The starting design was a 66-residue minibinder against methionyl-tRNA formyltransferase from the Patescibacteria group.

Target: MAENKIRTIFIGTPTFSIPALKALIADELFEVVAVITQPTKEVGRKKVLTPPPIKVEAEKNNIKVLQPKKIIEEIESIRSLKPDLIVVVAYAQIIPEAILNIPHFGCINIHGSLLPRYRGAAVVQAAIQNYDKQSGVTIMLMDKGLDTGPILSQEAINLEPQETSTTLFEKLSHLGGELLIPTLKSYIRGEIKPIAQDDSQASYVKTLTKNDGKIDWTKSAFEIERFVRAMNPWPSAWTKWNDKTIKITEVEHSPHLIEQYKEGEVFLDHDKIAVQCGFEAILIKKLQLEGKKEMSAEEFLRGNKDIIHQILT

Starting design: SAAEFARRLARLARRAKRVSKDPEQRAQLRAEIRDAFSEIFDAGLFNDRRVQREIDKLLRVLAKLR

Backbone model:
Amino acid sequence: MAENKIRTIFIGTPTFSIPALKALIADELFEVVAVITQPTKEVGRKKVLTPPPIKVEAEKNNIKVLQPKKIIEEIESIRSLKPDLIVVVAYAQIIPEAILNIPHFGCINIHGSLLPRYRGAAVVQAAIQNYDKQSGVTIMLMDKGLDTGPILSQEAINLEPQETSTTLFEKLSHLGGELLIPTLKSYIRGEIKPIAQDDSQASYVKTLTKNDGKIDWTKSAFEIERFVRAMNPWPSAWTKWNDKTIKITEVEHSPHLIEQYKEGEVFLDHDKIAVQCGFEAILIKKLQLEGKKEMSAEEFLRGNKDIIHQILT
Amino acid sequence: SAAEFARRLARLARRAKRVSKDPEQRAQLRAEIRDAFSEIFDAGLFNDRRVQREIDKLLRVLAKLR
């Protein structure tokens, strides 16, 4: 019979959160008594109700799931569960101070940056867009500020030359899962001295909006290639062709620009779709026209030859 | 260093202002600009404020050549 397990509530939503939940479920010291996640939402063109990934994982393990519109609605439910610990990973709501104070061990967050660098939401995009050589995971005690609480542990990773937001997100997700349990055990045993963050070293990243994905064709091909890798899948890297939005999902830097075109002008480089940048050009490999499925540039060109010599904006 | 790359970019911008229409001279200038950007990128200095300022100046000059 399990004895003196740490009663844990897990709060999280996307696939990023899954390795941490799995780690807690697998460890005999912890009992996950409930999962709190965002409401089930309509997803895709057919608006199919799709449960959050964390709900699916919790139900596989017969764990109670709560899906409040706002977490403040669950204060009394949380209190009645008598958690010793709350673990928060990628939830996208501020946790009220009343909830922060319920568990004896506090609320612990896994954050996908090396705090105090990149407090905020869009940490993966920022790391790629700012040409960082390293990123990492921070495990911290939450306070009422935005990612300001004292640090329990950190671990760095290197970015690969062709890193995308998808690949970096996956790496940080697994790293967080691997770091969580050793950190929690040391913390619960009183072996970790939490380290206050140095606010003078802090930087912030804003929540990205759709408009932040707009491609600026006056930038170099170096910058635009990286922007495309940073912004997909969210908020996507997009441009306008007349009144239609095109998401540019995969590109390749083209150093072989002999002709001079206007910034944003579409041209053929041999048989490939290219776009003039502020310096050199990119080749489009995959794109998605508004209202259509993502397709290869070859497929797109067969039906849309009139894009050639148009100016994307 | 960031200061060295910024000076290199400034020299390239001055050359770009004076470059003739000779295709060979323009191709050589483009190759040197590509090498500078690649080296700055590999050094992790692309977002340095001094380097970014000089990149912006260079890109504005290149836009006038088009």

Its second and third helices lay against the target's F222 and F279, while the loop between them reached N130 and Y131. Below, residues numbered up to 66 are the binder's and higher ones the target's. All structures and binding effects here were computed, not measured. Each mutant was built on, and compared with, the best design up to that point, called the working design.

## Mutant 1: R34V, N47D

R34, in helix 2, packed against the target's F222, P255 and F279, hydrogen-bonded to the P255 backbone and salt-bridged E280. Loop residue N47 touched N130. This mutant was predicted to bind far worse than the working design. V34 kept only F279, while D47 paired with R117 but sat near the like-charged D132. Lost arginine contacts and charge repulsion could both have contributed.

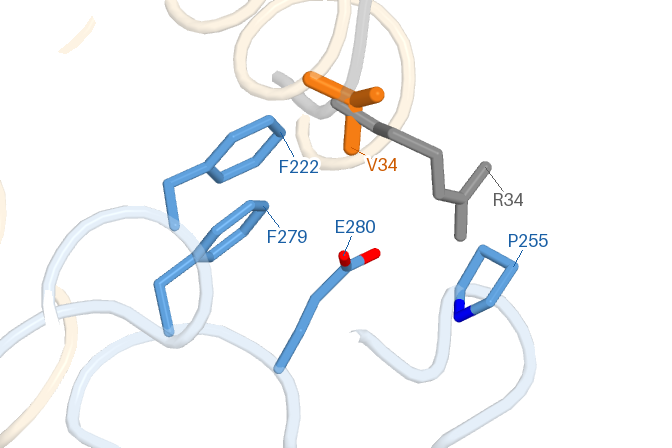
R34V beside F222, P255, F279 and E280, with the old side chain gray, the new one orange and target residues blue. Throughout, dashed lines are the polar contacts of just the one model drawn; the text goes by what most predictions agree on, which may be fewer bonds.

## Mutant 2: L62Q, R66K

L62, in helix 3, rested on the target's F279. The terminal R66 touched Q260, salt-bridged E263 and hydrogen-bonded to the Y261 and G278 backbones. In silico, the substitutions lowered affinity sharply, and no reliable binding mode emerged. Glutamine is a polar partner for an aromatic ring, and lysine probably could not reproduce arginine's spread of hydrogen bonds.

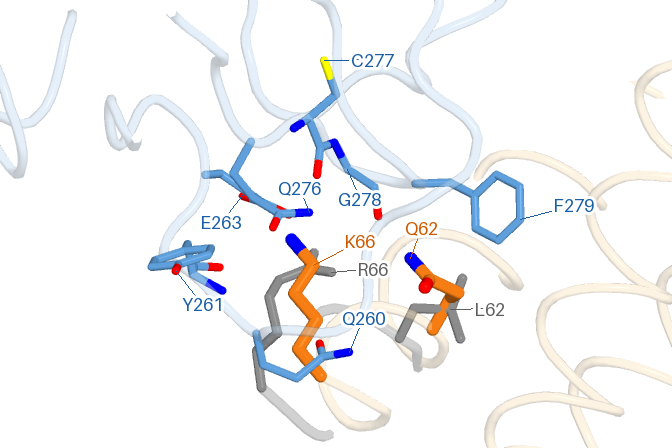
R66K and L62Q, overlaid on the earlier pose, near Y261, E263, G278 and F279.

## Mutant 3: R34Y, F41D, G44S

R34 bridged to the target's E280, F41 in helix 2 packed against Y131 and R226, and loop residue G44 grazed Y131 and K133. With these substitutions in place, predicted binding was much weaker. The complex could not be modeled confidently, but losing both a salt bridge and a hydrophobic contact was a plausible cause.

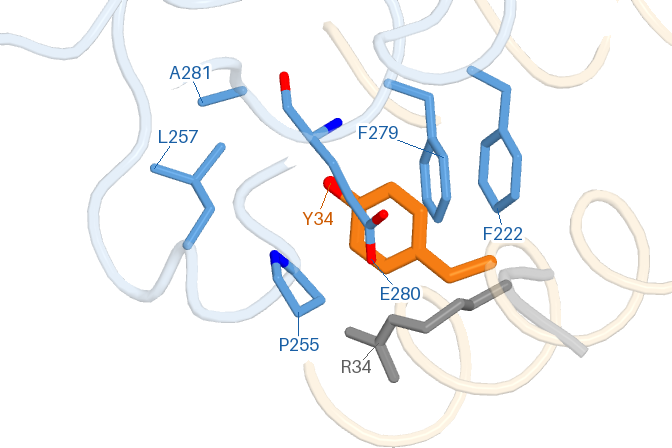
R34Y, overlaid on the earlier pose, near F222, P255, F279 and E280.

## Mutant 4: I33F, F41D, G44E

I33, in helix 2, touched the target's F279, while F41 and G44 flanked Y131. Modeling suggested that the binder lost much of its affinity, and its placement became uncertain. Aspartate likely suited the Y131 ring poorly, though the bulkier F33 or charged E44 may also have hurt.

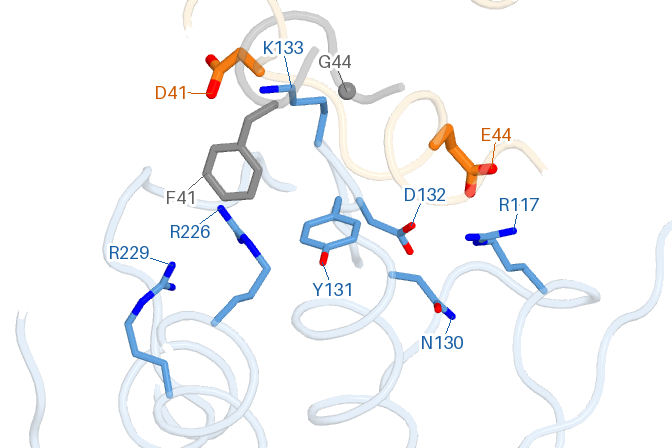
F41D and G44E, overlaid on the earlier pose, near Y131, D132, K133 and R226.

## Mutant 5: L62E, R66H

L62 covered the target's F279, and R66 held E263 and the nearby backbone. Once both were replaced, the design became a far weaker binder in the model, with no dependable pose. Presumably glutamate put charge against a nonpolar surface, while histidine lacked arginine's reach and steady positive charge.

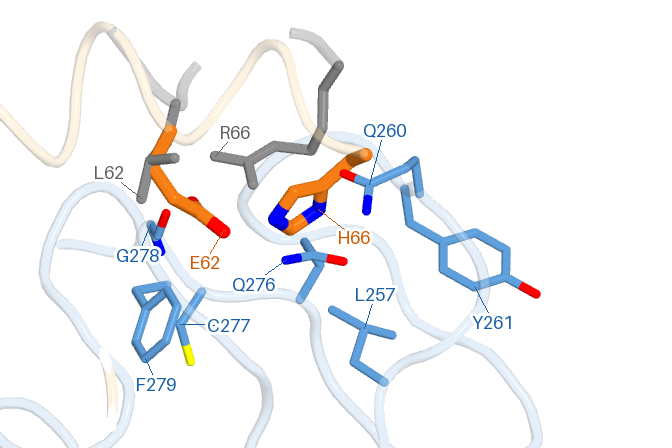
R66H and L62E, overlaid on the earlier pose, near Q260, Y261, G278 and F279.

## Mutant 6: L45V, N47G

In the connecting loop, L45 made no lasting target contact and N47 leaned on N130. The mutant's predicted affinity exceeded that of the working design, so both substitutions were carried forward. V45 stayed clear of the target and G47 merely brushed Y131, so contacts did not explain the gain. Glycine may have eased the loop's backbone geometry.

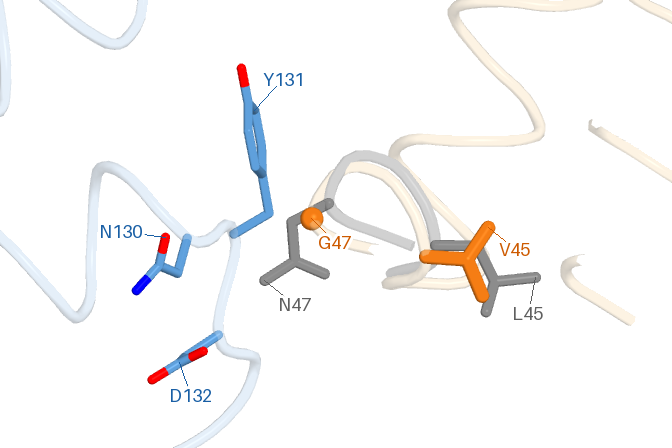
N47G and L45V near N130, Y131 and D132.

## Mutant 7: F41W, D42L, G44E

F41 packed against the target's Y131 and R226, D42 made a backbone hydrogen bond to K133, and G44 lay close by. This mutant was a much worse binder computationally and could not be placed with confidence. Three larger side chains may have overcrowded the end of helix 2.

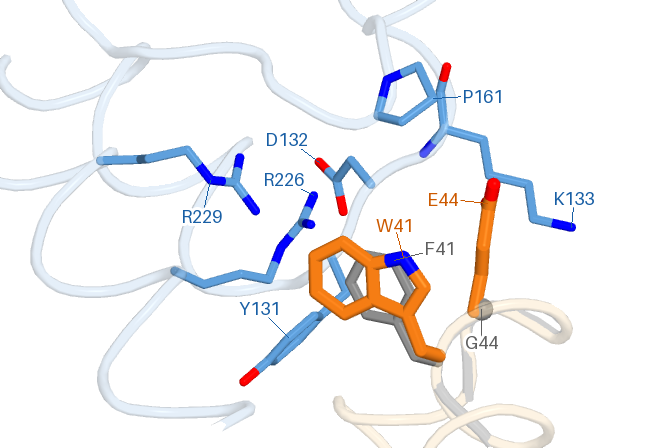
F41W and G44E, overlaid on the earlier pose, near Y131, K133 and R226.

## Mutant 8: F37M, L59P, A63L

F37, in helix 2, sat against the target's S220, F222 and F279. In helix 3, L59 contacted K219, G278 and F279, and A63 skimmed E263. In silico, affinity dropped steeply and no clear pose remained. Proline probably disrupted helix 3, although losing F37's ring could also have mattered.

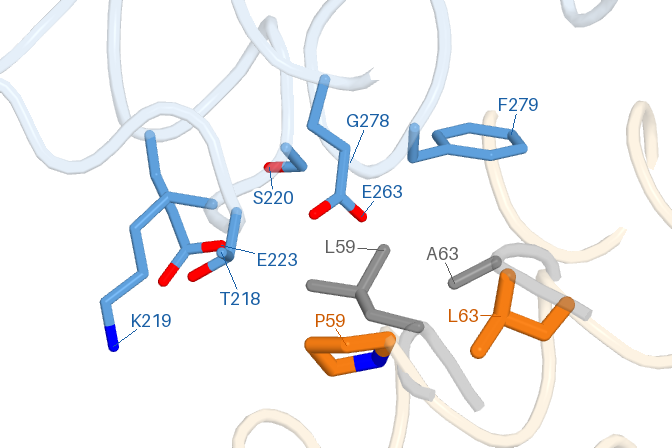
L59P and A63L near K219, E263, G278 and F279.

## Mutant 9: A43T, F46L, L62V

A43, ending helix 2, grazed the target's K133, loop residue F46 packed against Y131 and E223, and L62 met F279. With the three substitutions, predicted binding was far weaker. T43 changed little, but L46 lost E223, V62 scarcely reached F279, and L59 lost G278. The smaller side chains apparently underfilled the interface.

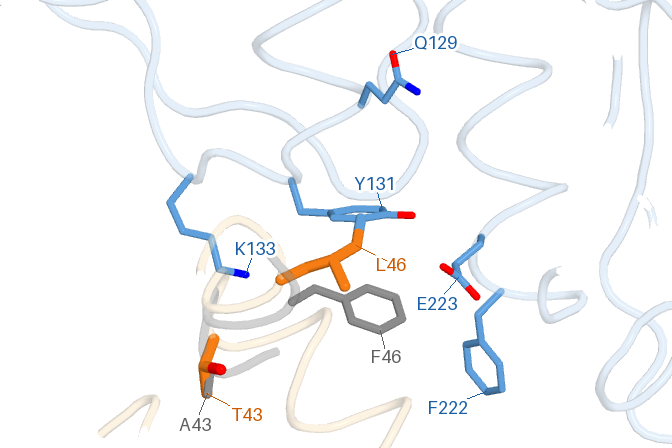
F46L and A43T near Y131, K133 and E223.

## Mutant 10: R30M, L65K

R30, in helix 2, lay against the target's F279, while L65 in helix 3 had no stable contact. Modeling suggested that the binder roughly retained its affinity, and the working design stood. M30 kept F279 and added L257, K65 stayed free, and R26 paired with E259. Position 30 seemed not to need its charge.

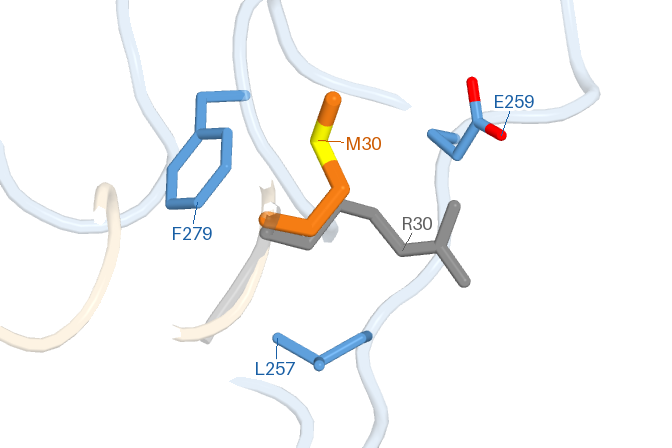
R30M near L257, E259 and F279.

## Mutant 11: D56Y, R66Y

D56, in helix 3, salt-bridged the target's K219, and R66 bound E263 and the G278 backbone. With tyrosines there, the design became a much weaker binder in the model. Y56 made no consistent contact, Y66 only rested on Q260, and L59 lost G278. Removing both of these charge pairs was the likely cause.

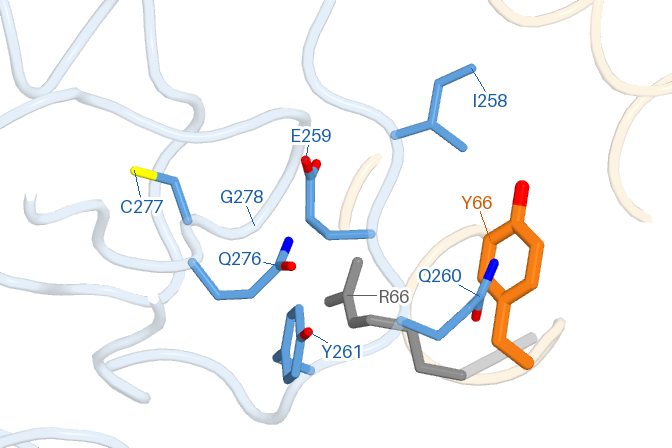
R66Y near Q260, Y261 and G278.

## Mutant 12: G44W, I55H

G44 lightly touched the target's Y131 and K133, and I55 in helix 3 brushed E223. The mutant's computed affinity trailed that of the working design by a wide margin. W44 packed against Y131 to K133 and L159 to P161, and H55 hydrogen-bonded to S220. However, the D42–K133 and D56–K219 interactions disappeared, suggesting that the new contacts shifted the binder out of position.

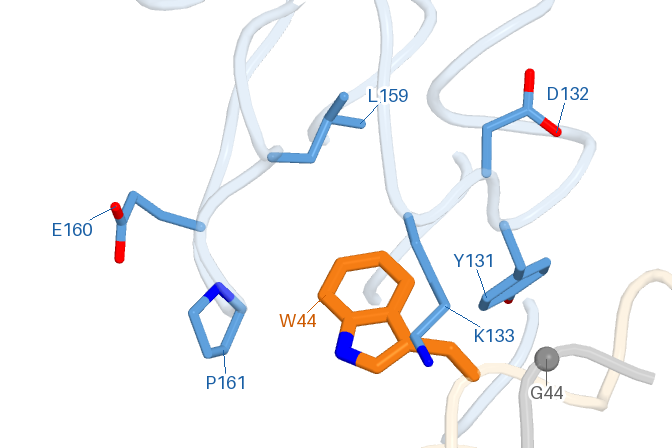
G44W among Y131, D132, K133, L159, E160 and P161.

## Mutant 13: E24A, F41I, I55T

E24, in helix 2, had no persistent target contact, F41 packed against Y131 and R226, and I55 grazed E223. This mutant was predicted to be a better binder and became the working design. I41 kept Y131, traded R226 for F222 and made a backbone hydrogen bond to K133, while F37 lost S220. A24 and T55 added no contacts. A compact hydrophobic side chain may have fitted position 41 better, though it was never tested alone.

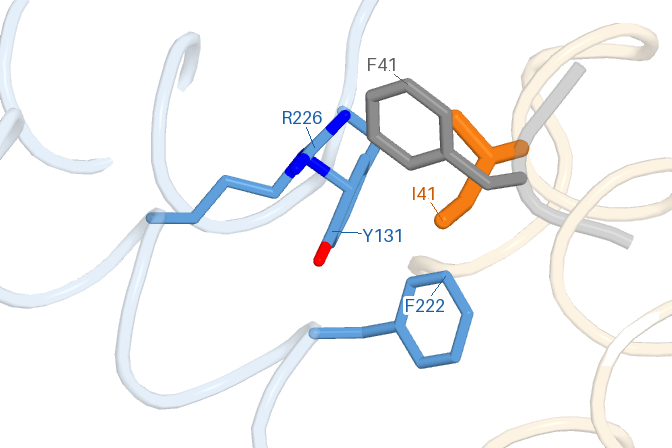
F41I near Y131, F222 and R226.

## Mutant 14: F37H, Q52H, T55S

F37 packed against the target's F222 and F279. In helix 3, Q52 had no regular contact and T55 skimmed E223. In silico, these substitutions greatly reduced affinity. H37 lost F279, while H52 and S55 touched the target only lightly. The smaller, more polar histidine probably could not span the two target rings.

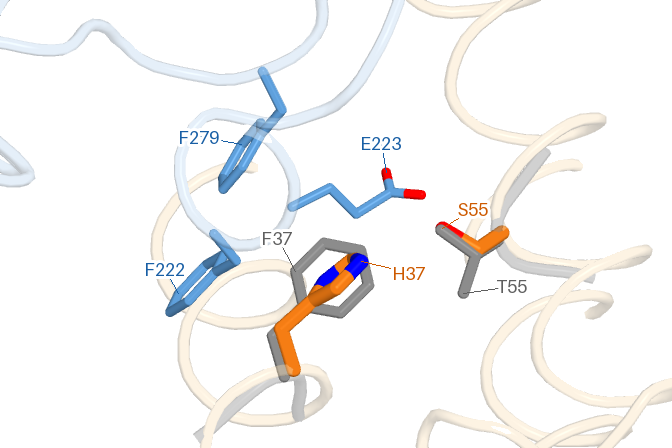
F37H and T55S near F222, E223 and F279.

## Mutant 15: R30A, V61A, K64G

R30 rested on the target's F279, while V61 and K64 in helix 3 made no sustained contact. With all three trimmed, predicted binding was about the same, and the mutant was not kept. A30 hardly reached F279, suggesting that this contact contributed little.

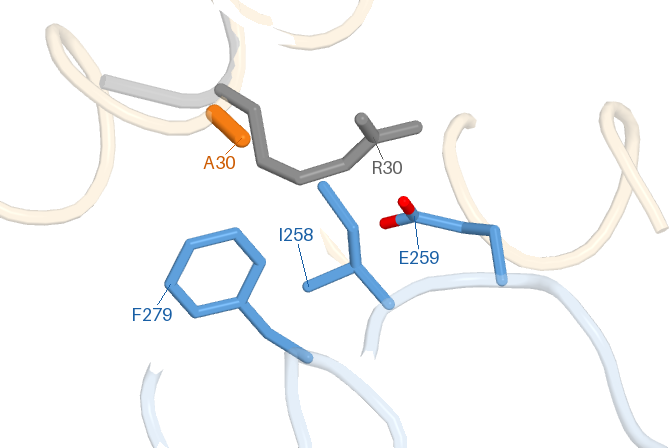
R30A near I258, E259 and F279.

## Mutant 16: A3P, I33V, T55I

A3, in helix 1, was off the interface, I33 touched the target's F279, and T55 brushed E223. Modeling suggested essentially unchanged affinity, so the working design stayed. V33 still met F279, I55 grazed E223 as before, and F37 regained S220. That restoring I55 was tolerated hinted that threonine had not driven mutant 13's gain.

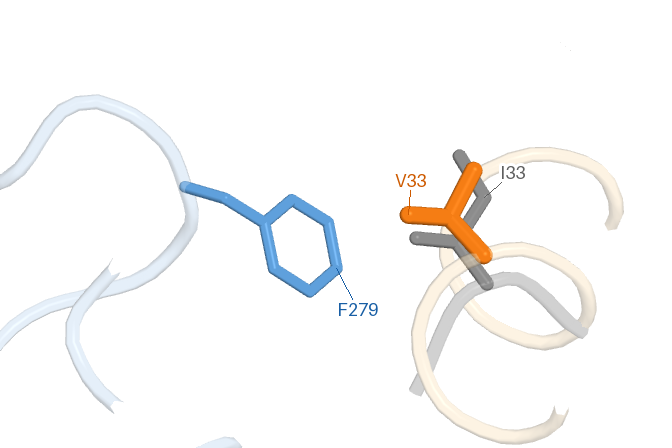
I33V beside F279.

## Mutant 17: R30A, I33V

R30 and I33 both lay against the target's F279. Once both were shortened, the modeled binder was neither appreciably tighter nor weaker, and the pair was not adopted. V33 kept its contact and A30 only grazed E259 and F279, so extra bulk seemed unnecessary here.

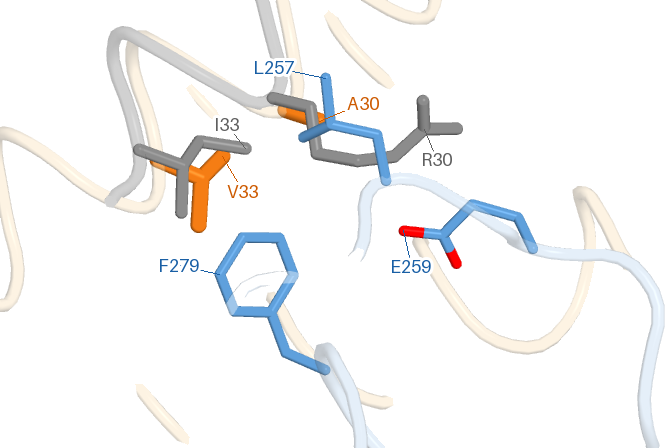
R30A and I33V near L257, E259 and F279.

## What the target wants

The best design was mutant 13, carrying E24A, F41I, L45V, N47G and I55T. It was predicted to bind far better than the start, with a confidently modeled interface that included a backbone hydrogen bond between G47 and the target's N130.

Final design: SAAEFARRLARLARRAKRVSKDPAQRAQLRAEIRDAFSEIIDAGVFGDRRVQRETDKLLRVLAKLR

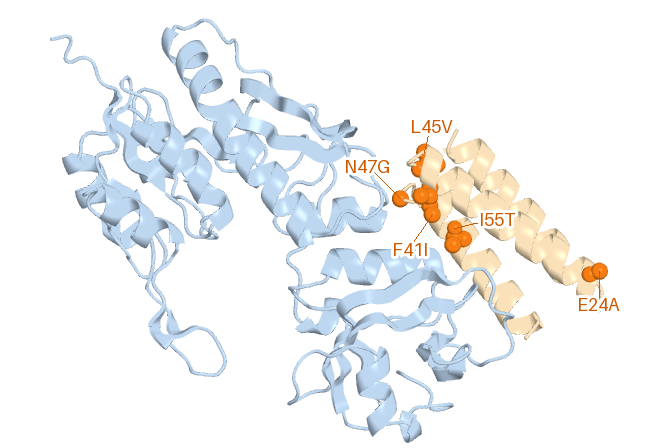
The final complex, with the target pale blue, the binder pale orange and side chains that differ from the start as orange spheres.

Substitutions always came in groups, so individual roles were inferred. The predictions favored hydrophobic cover over the target's Y131, F222 and F279: phenylalanine at binder positions 37 and 46, isoleucine at 41, and leucine at 59 and 62. Around that patch, they favored salt bridges from R34 to E280, D56 to K219 and R66 to E263, with both arginines also hydrogen-bonding to target backbone. Glycine suited loop positions 44 and 47, while 30, 33 and 55 tolerated some variation.

The changes to avoid, going by the models, were polar or smaller side chains at 37, 46 and 62, aspartate or tryptophan at 41, added bulk at 44, proline at 59, and loss of the salt bridges.